We begin with a 122-residue nanobody modelled against the UPF0250 protein CAL65_01240.

Target sequence: MTADDDTLFDFPCRFPIKAMGLANNDIRPTVAALVREHAADVSDEDIQVTPSRNGKYVSVTVTITATSREQLDTIYLALNDHDAIVMTL

Starting nanobody: QVQLVESGGGMVQPGGSLRLSCAASGFTFSFYAMSWVRRAPGKGPEWVSTISIVVGWTYYADSVKGRFTISRDNAKNTLYLQMNSLKPEDTALYYCARLEIDDETGDFLDHWGQGTQVTVSS

The predicted pose of the binder on its target:
């Protein structure tokens, strides 16, 4: 029935938006702000920061209640367009 | 328990192609970004490619861009790596890994498989 690789998402669902960047750029506020532009009710408790083993990179995870694939695509585009974001996972 | 099982490796001549597969079980595959990492003899791990949770966002090491393609089939819980135009320097043990990694080491990997050997020799 479904034709794409994410066909099993049952919206609304809790979805972990994860973005990676250089540690010295402090991307947490950037990622949080970009995600909040497109997702409601993101609390500070929904945001986790994990540094890489050697400390060069950080991963910021913002867990949202995702409502559609279009919302996720919009967030991923916004994150990937920002110079401080190396990749969105 | 999380399991990742790689397959599809083998011996191939330079310029050849291989398709690696990684069968995942024990977790909700569609909720995780997945990576390929390789380890050449006598060297540390080298990140190869990452595919995000949202299909269409893929990332590659410069050494493999244009030759390798990462993909996933969430309905089959399977990660793939299509490797074309293979070179002797691609010879390595290839691991499928869950979670994100940095460009060089795979620092964020929390589970990986046993690996599948790719050998490119004339």
């Amino acid at each position: 029935m479904t034709a794409d690789d994410d066909t099993l998402f049952d919206f609304p669902c809790r979805f972990p938006i994860k973005a990676m960047g250089l540690a010295n750029n402090d991307i947490r506020p950037t990622v949080a702000a970009l995600v909040r532009e497109h997702a409601a009710d993101v609390s500070d408790e929904d945001i986790q920061v994990t540094p890489s083993r050697n400390g060069k990179y950080v991963s910021v995870t913002v867990t949202i209640t995702a409502t559609s694939r279009e919302q996720l695509d919009t967030i991923y585009l916004a994150l990937n367009d920002h110079d401080a974001i190396v990749m969105t996972l | 328990q999380v399991q990742l099982v790689e397959s599809g490796g083998g011996m191939v001549q330079p310029g050849g192609s291989l398709r690696l597969s990684c069968a995942a079980s024990g977790f909700t595959f569609s909720f995780y970004a997945m990576s390929w990492v390789r380890r050449a003899p006598g060297k540390g791990p080298e990140w190869v490619s990452t595919i995000s949770i949202v299909v269409g966002w893929t990332y590659y090491a410069d050494s493999v861009k244009g030759r390798f393609t990462i993909s996933r089939d969430n309905a089959k819980n399977t990660l793939y790596l299509q490797m074309n135009s293979l070179k002797p320097e691609d010879t390595a043990l290839y691991y499928c890994a869950r979670l994100e990694i940095d460009d060089e080491t795979g620092d964020f990997l929390d589970h990986w498989g046993q690996g599948t050997q790719v050998t490119v020799s004339s």

Numbering runs sequentially along each chain, without an antibody scheme. Every structure here is a prediction, and every effect on binding is computed from those models, not measured.

The binder's CDR2 sits at the centre of the interface. Its Ile53 and Val54 meet a hydrophobic patch around target Phe15, Trp57 lies along a target helix, and Tyr59 hydrogen-bonds to target Asn80 and the backbone of Thr88. Framework residues Trp47 and Thr50 rest on target Met87, while CDR3 reaches target Lys18 and the loop around Arg53.

Each step is compared with the parent sequence, meaning the best design so far. Edits always refer to the binder.

## Step 1: Position 57

Trp57 lies against Tyr76, Leu77 and Asn80 of the target helix, and p.Trp57Phe shrinks its ring. Predicted affinity is about the same, so the parent sequence stays. Phenylalanine reaches all three residues, suggesting that the larger ring is dispensable.

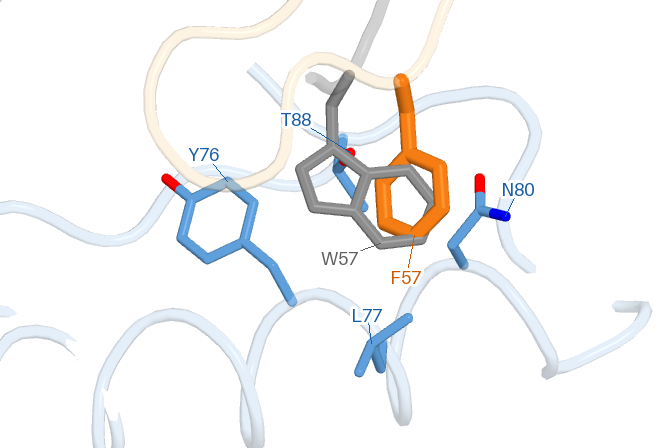
The edit p.Trp57Phe, with the old side chain gray, the new one orange, and target Tyr76, Leu77, Asn80 and Thr88 blue. Throughout, dashed lines are the polar contacts of just the one model drawn; the text counts only contacts that most of the models share.

## Step 2: Position 31

In CDR1, p.Phe31Met replaces a ring that only grazes target Phe9. Computed binding goes up, and the edit is carried forward. Met31 settles against target Pro16, perhaps because a flexible chain can reach a surface that the rigid ring misses.

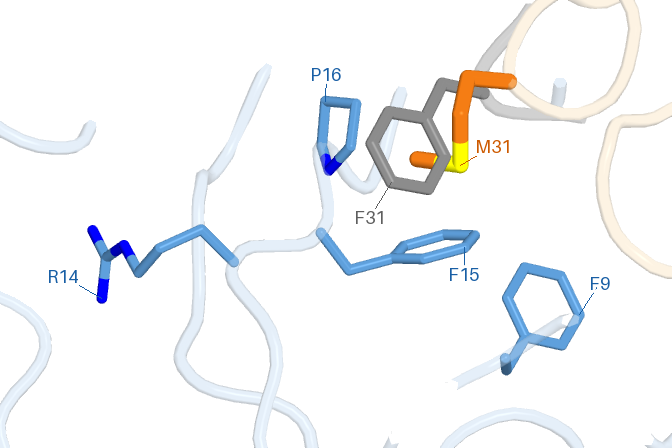
The edit p.Phe31Met beside target Phe9, Arg14, Phe15 and Pro16.

## Step 3: Positions 53 and 100

Now take p.Ile53Tyr with p.Glu100Thr. In this parent sequence, Ile53 touches target Phe9 and Phe15 and shares a backbone hydrogen bond with Leu89, while binder Glu100 has no consistent partner. The pair ranks worse and is dropped.

Tyr53 touches target Phe15 and Leu89 and bonds to the Pro16 backbone, but loses Phe9 and the Leu89 hydrogen bond. Binder Thr100 finds no partner. The ring may be too bulky, though we cannot separate the two edits.

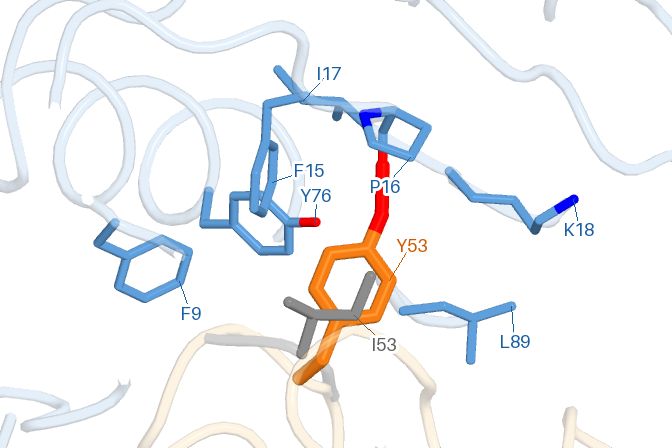
The edit p.Ile53Tyr among target residues including Phe9, Phe15, Pro16 and Leu89.

## Step 4: Position 104

In CDR3, p.Glu104Thr changes a residue with no lasting hold on the target. Computed binding hardly moves, and we keep Glu104. Threonine makes no regular contact either, which probably explains the indifference.

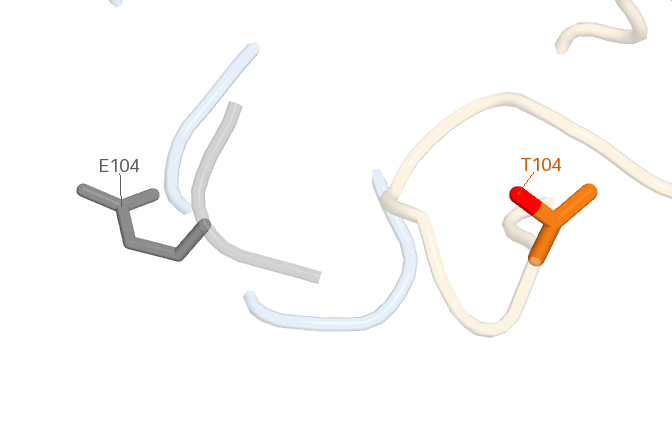
The edit p.Glu104Thr, with the old binder overlaid on the new pose and no target residue close enough to draw.

## Step 5: Positions 30 and 57

Here p.Ser30Leu accompanies p.Trp57Phe. Ser30 just brushes target Leu8, while Trp57 covers target Tyr76, Leu77 and Asn80. Predicted affinity is higher, and both edits enter the parent sequence.

Leu30 nestles against target Leu8 and Phe9, and Phe57 preserves the helix contacts. Binder Ile53 also trades target Phe9 for Tyr76. Since the ring swap was neutral earlier, leucine's hydrophobic contact is the likelier cause, although that edit is not tested alone.

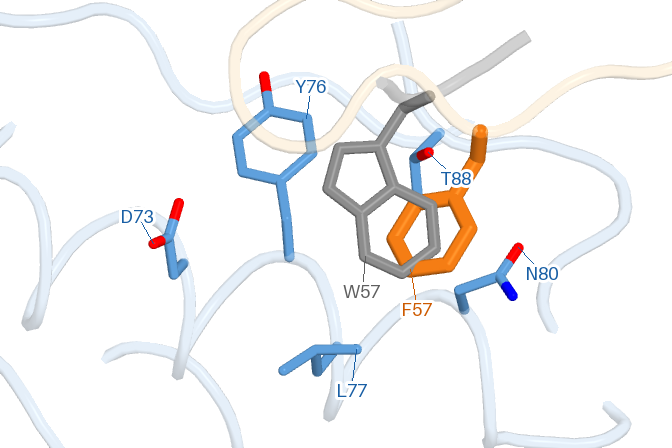
The edit p.Trp57Phe against target Asp73, Tyr76, Leu77, Asn80 and Thr88.

## Step 6: Positions 105 and 107

Back in CDR3, we have p.Thr105Leu and p.Asp107Glu. Thr105 has no regular partner, whereas Asp107 forms a salt bridge with target Arg53. The variant ranks about level, and neither edit is kept. Leu105 gains target Tyr57, but Glu107 only skims target Ser52 and Arg53, so a gain and a loss may cancel.

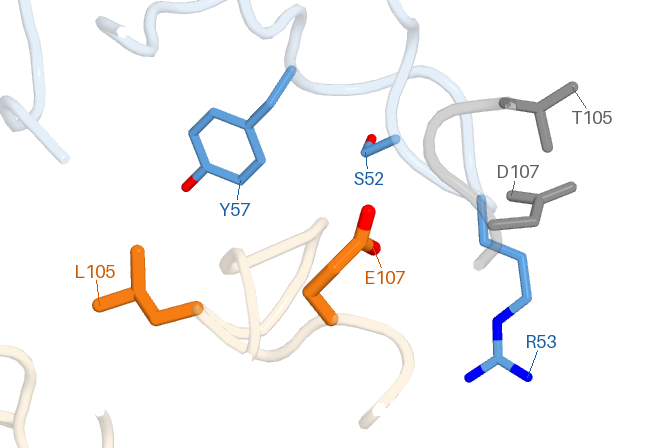
The edits p.Asp107Glu and p.Thr105Leu near target Ser52, Arg53 and Tyr57, with the old binder overlaid on the new pose.

## Step 7: Position 59

Tyr59 rests on target Met87 and Thr88, hydrogen-bonding to Asn80 and to Thr88, including its backbone. With p.Tyr59Phe, only the hydroxyl is removed. Computed binding goes down sharply, so tyrosine stays. The new ring still touches Met87 and Thr88, but the hydrogen bonds are gone, which points to the hydroxyl as an anchor.

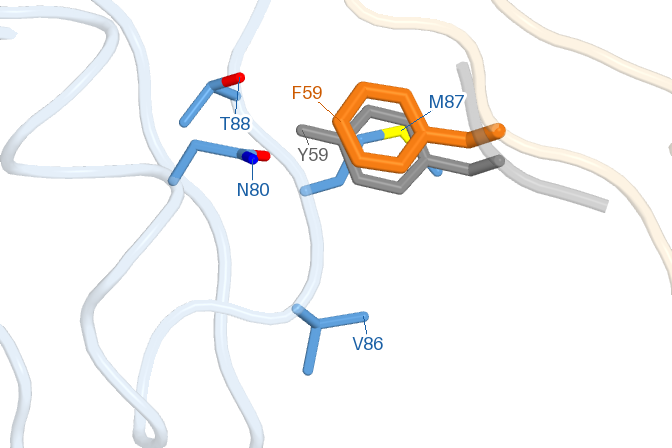
The edit p.Tyr59Phe beside target Asn80, Val86, Met87 and Thr88.

## Step 8: Position 102

Asp102 has no dependable target contact, and p.Asp102Ser removes its charge. Predicted affinity is essentially unchanged, and the edit is set aside. Serine is equally unengaged, so that charge seems to matter little.

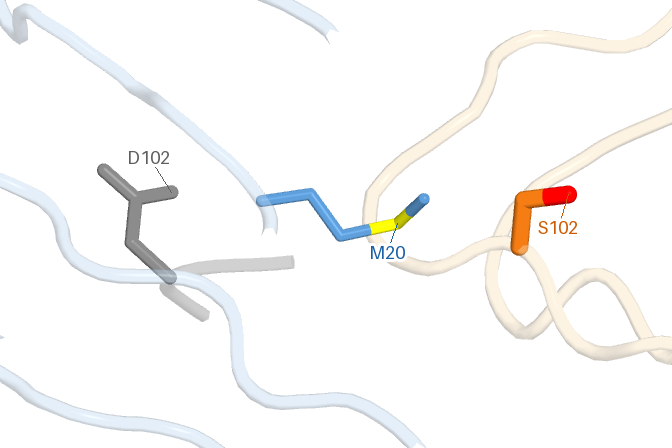
The edit p.Asp102Ser near target Met20, with the old binder overlaid on the new pose.

## Step 9: Position 53

Ile53 now sits against target Phe15 and Tyr76, and p.Ile53Leu moves its branch point. This is predicted to diminish binding and is not kept. Leucine holds Phe15 but exchanges Tyr76 for target Leu89, while binder Val54 loses its packing against target Arg69. Shape apparently matters even at equal size.

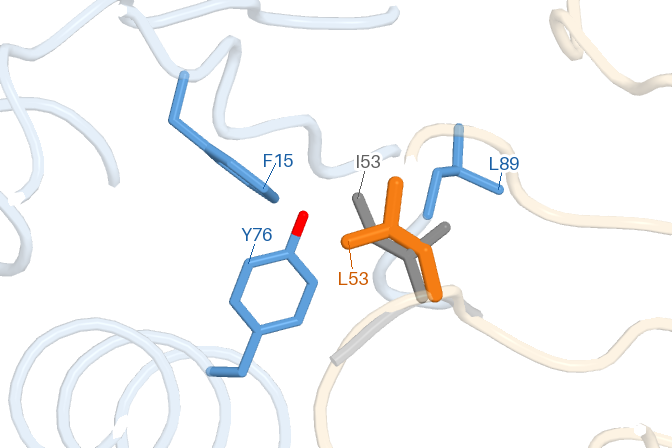
The edit p.Ile53Leu among target Phe15, Tyr76 and Leu89.

## Step 10: Position 53 again

What about an unbranched chain? The edit p.Ile53Met replaces the same isoleucine against target Phe15 and Tyr76. Predicted affinity is lower, and the parent sequence stands. Like leucine, methionine touches target Phe15 and Leu89, suggesting that this arrangement is a poor substitute for engaging Tyr76.

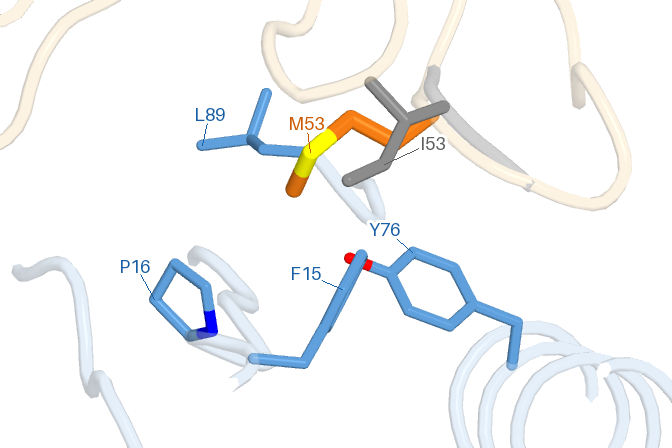
The edit p.Ile53Met among target Phe15, Pro16, Tyr76 and Leu89.

## Step 11: Position 54

Val54 is surrounded by target Phe15, Arg69, Leu72, Asp73 and Tyr76, and p.Val54Gln puts a longer, polar chain there. The variant ranks far worse and is discarded. Glutamine hydrogen-bonds to Asp73 but loses Phe15, Leu72 and a backbone bond to Arg69. The new bond probably cannot repay the loss of a snug hydrophobic fit.

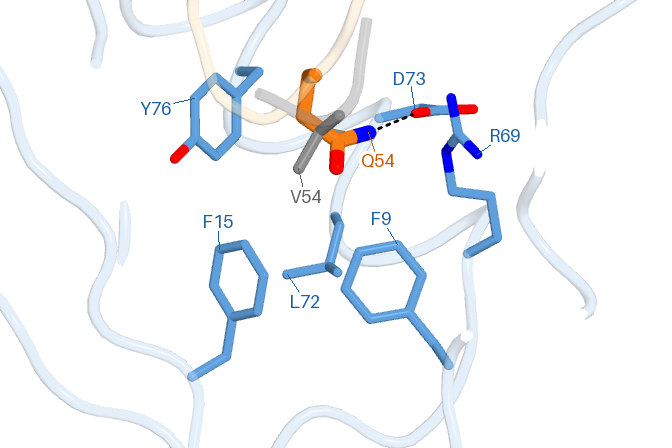
The edit p.Val54Gln among target Phe9, Phe15, Arg69, Leu72, Asp73 and Tyr76.

## Step 12: Positions 53 and 102

Next, p.Ile53Ser comes with p.Asp102Pro. Ile53 leans on target Phe15 and Tyr76, and Asp102 remains unengaged. Together they are predicted to boost binding, and both are carried forward.

Ser53 hydrogen-bonds to target Tyr76 and the Leu89 backbone, while Pro102 lightly brushes target Met20 and Leu89. A small hydroxyl may suit the polar groups bordering this patch, and proline may stiffen CDR3. We cannot credit either edit alone.

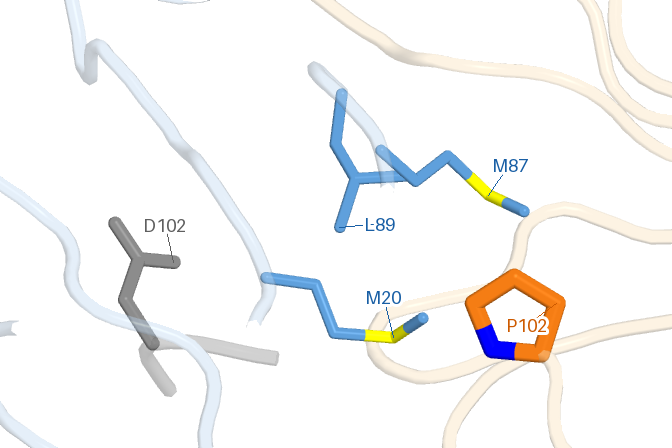
The edit p.Asp102Pro near target Met20, Met87 and Leu89, with the old binder overlaid on the new pose.

## Step 13: Positions 57 and 109

Consider p.Phe57Thr with p.Leu109Tyr. Phe57 covers target Tyr76, Leu77 and Asn80, while Leu109 has no stable contact. Computed binding stays about level, and neither edit is adopted.

Thr57 hydrogen-bonds to target Asn80 as binder Tyr59 lets go of it, and Tyr109 stays unengaged. Elsewhere, binder Val55 reaches target Tyr76, and binder Glu104 forms a salt bridge with target Lys56. These gains may offset the missing ring.

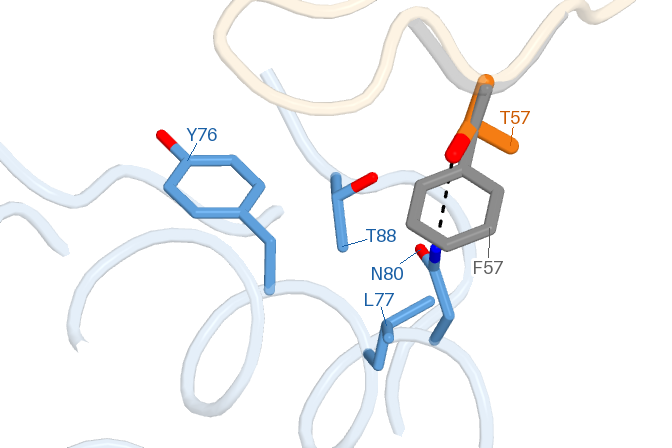
The edit p.Phe57Thr against target Tyr76, Leu77, Asn80 and Thr88.

## Step 14: Position 59

Tyr59 touches target Met87 and bonds to Asn80 and Thr88, and p.Tyr59Thr puts a hydroxyl on a much shorter side chain. Predicted affinity is far lower, so the edit is dropped. Threonine keeps only Met87, presumably because its hydroxyl cannot reach the old partners.

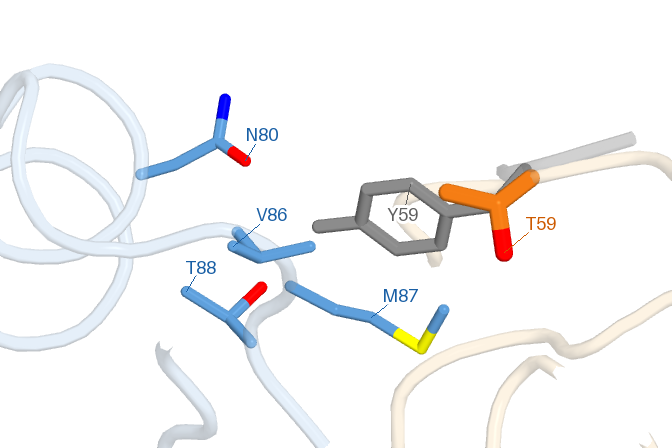
The edit p.Tyr59Thr beside target Asn80, Val86, Met87 and Thr88.

## Step 15: Position 105

With p.Thr105Gly, we remove a side chain that has no consistent target partner. The ranking is much the same, and Thr105 remains. Glycine also makes no lasting contact, so this position seems to contribute little.

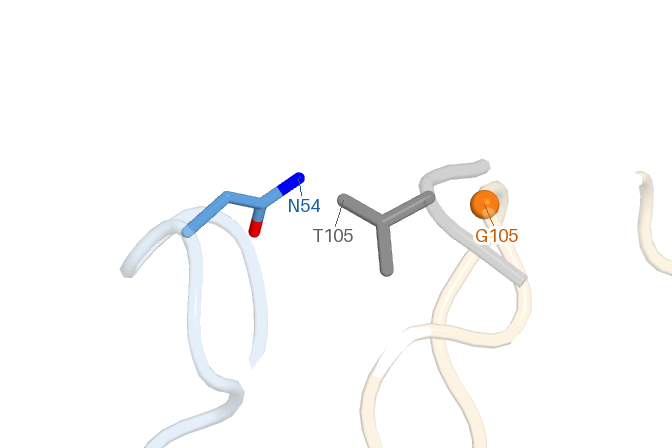
The edit p.Thr105Gly near target Asn54.

## Step 16: Positions 59 and 105

This step combines p.Tyr59Thr and p.Thr105Val. Tyr59 engages target Asn80, Met87 and Thr88, while Thr105 is free. Computed binding goes down, and both edits are left behind.

Thr59 again retains only target Met87, and Val105 finds no partner. Binder Glu104 gains contacts with target Ser52 and Arg53, but these apparently cannot replace tyrosine's hydrogen bonds.

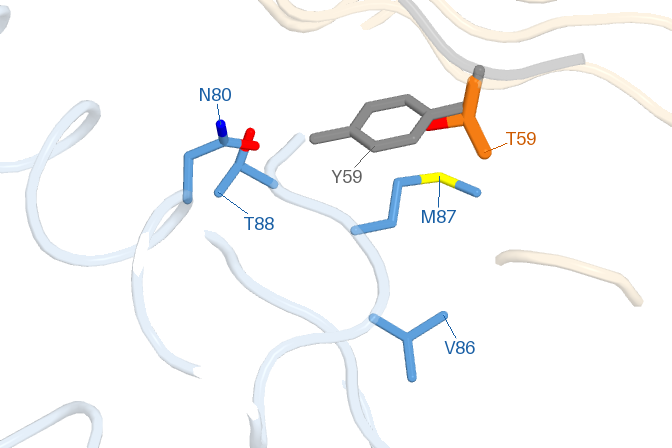
The edit p.Tyr59Thr with target Asn80, Val86, Met87 and Thr88.

## Step 17: Position 55

Val55 touches target Asp73, and p.Val55Leu lengthens it. The variant ranks better and becomes the parent sequence. Leucine keeps Asp73 and reaches target Leu77, plausibly covering more hydrophobic surface on the helix.

Other contacts shift too. Binder Met31 gains target Cys13 and Pro16, while binder Val54 and Tyr59 lose their hydrogen bonds to target Arg69 and Asn80, respectively.

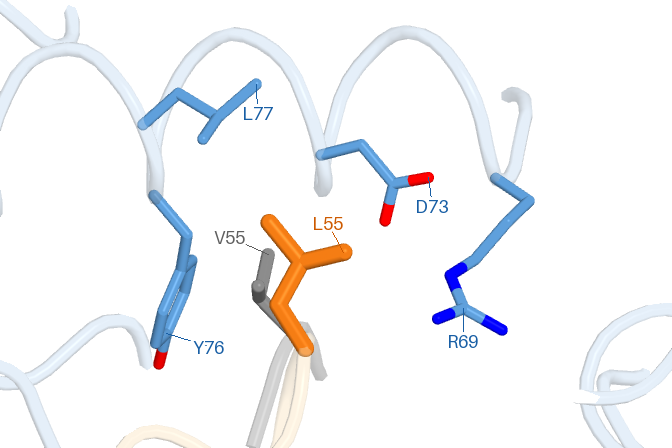
The edit p.Val55Leu against target Arg69, Asp73, Tyr76 and Leu77.

## Step 18: Position 59

Tyr59 now rests on target Met87 and bonds to the Thr88 backbone, and p.Tyr59Val substitutes a short hydrophobic chain. This is predicted to diminish binding greatly, and tyrosine is retained. Valine touches Met87 without making the bond, and binder Trp47 and Phe57 lose contacts as well. Every replacement tried here loses that backbone bond, making it a likely common cause.

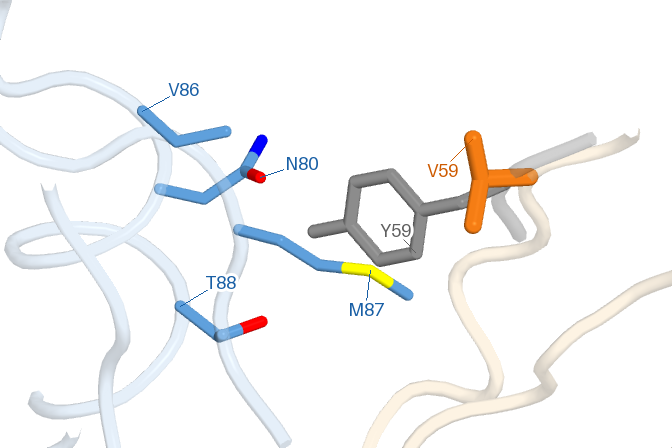
The edit p.Tyr59Val beside target Asn80, Val86, Met87 and Thr88.

## What the predictions favor

The best design in the series comes from step 17 and ranks far better than the start, with a confidently predicted interface. It carries p.Ser30Leu, p.Phe31Met, p.Ile53Ser, p.Val55Leu, p.Trp57Phe and p.Asp102Pro.

Final nanobody: QVQLVESGGGMVQPGGSLRLSCAASGFTFLMYAMSWVRRAPGKGPEWVSTISSVLGFTYYADSVKGRFTISRDNAKNTLYLQMNSLKPEDTALYYCARLEIPDETGDFLDHWGQGTQVTVSS

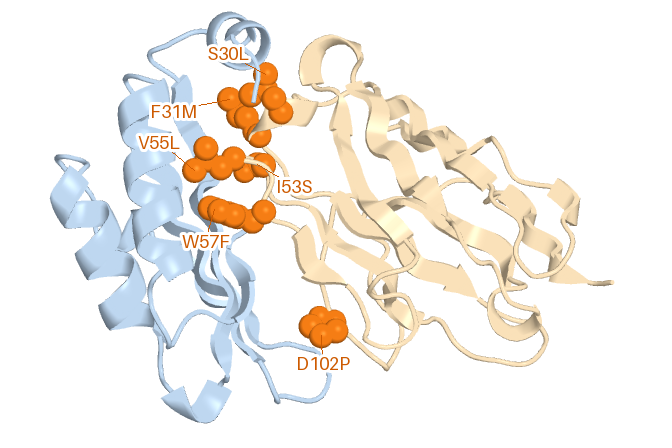
The whole final complex, with the target pale blue, the binder pale orange, and side chains that differ from the start as orange spheres.

So what does this target want? The predictions favor an interface carried by CDR2, with tyrosine at binder position 59 reaching the target Thr88 backbone and a compact valine at 54 fitting against target Phe15, Leu72 and Tyr76. At 53 they favor a small, hydrogen-bonding serine, at least alongside proline at 102.

Around that core, they favor hydrophobic coverage: leucine at 55 on the target helix, methionine at 31 by target Pro16, and probably leucine at 30 by target Leu8 and Phe9. Binder position 57 accepts either tryptophan or phenylalanine, and the single edits at 104 and 105 make little difference.

The models argue against glutamine at 54 and against leucine, methionine or probably tyrosine at 53. Most consistently, they disfavor giving up either the hydroxyl or the reach of Tyr59.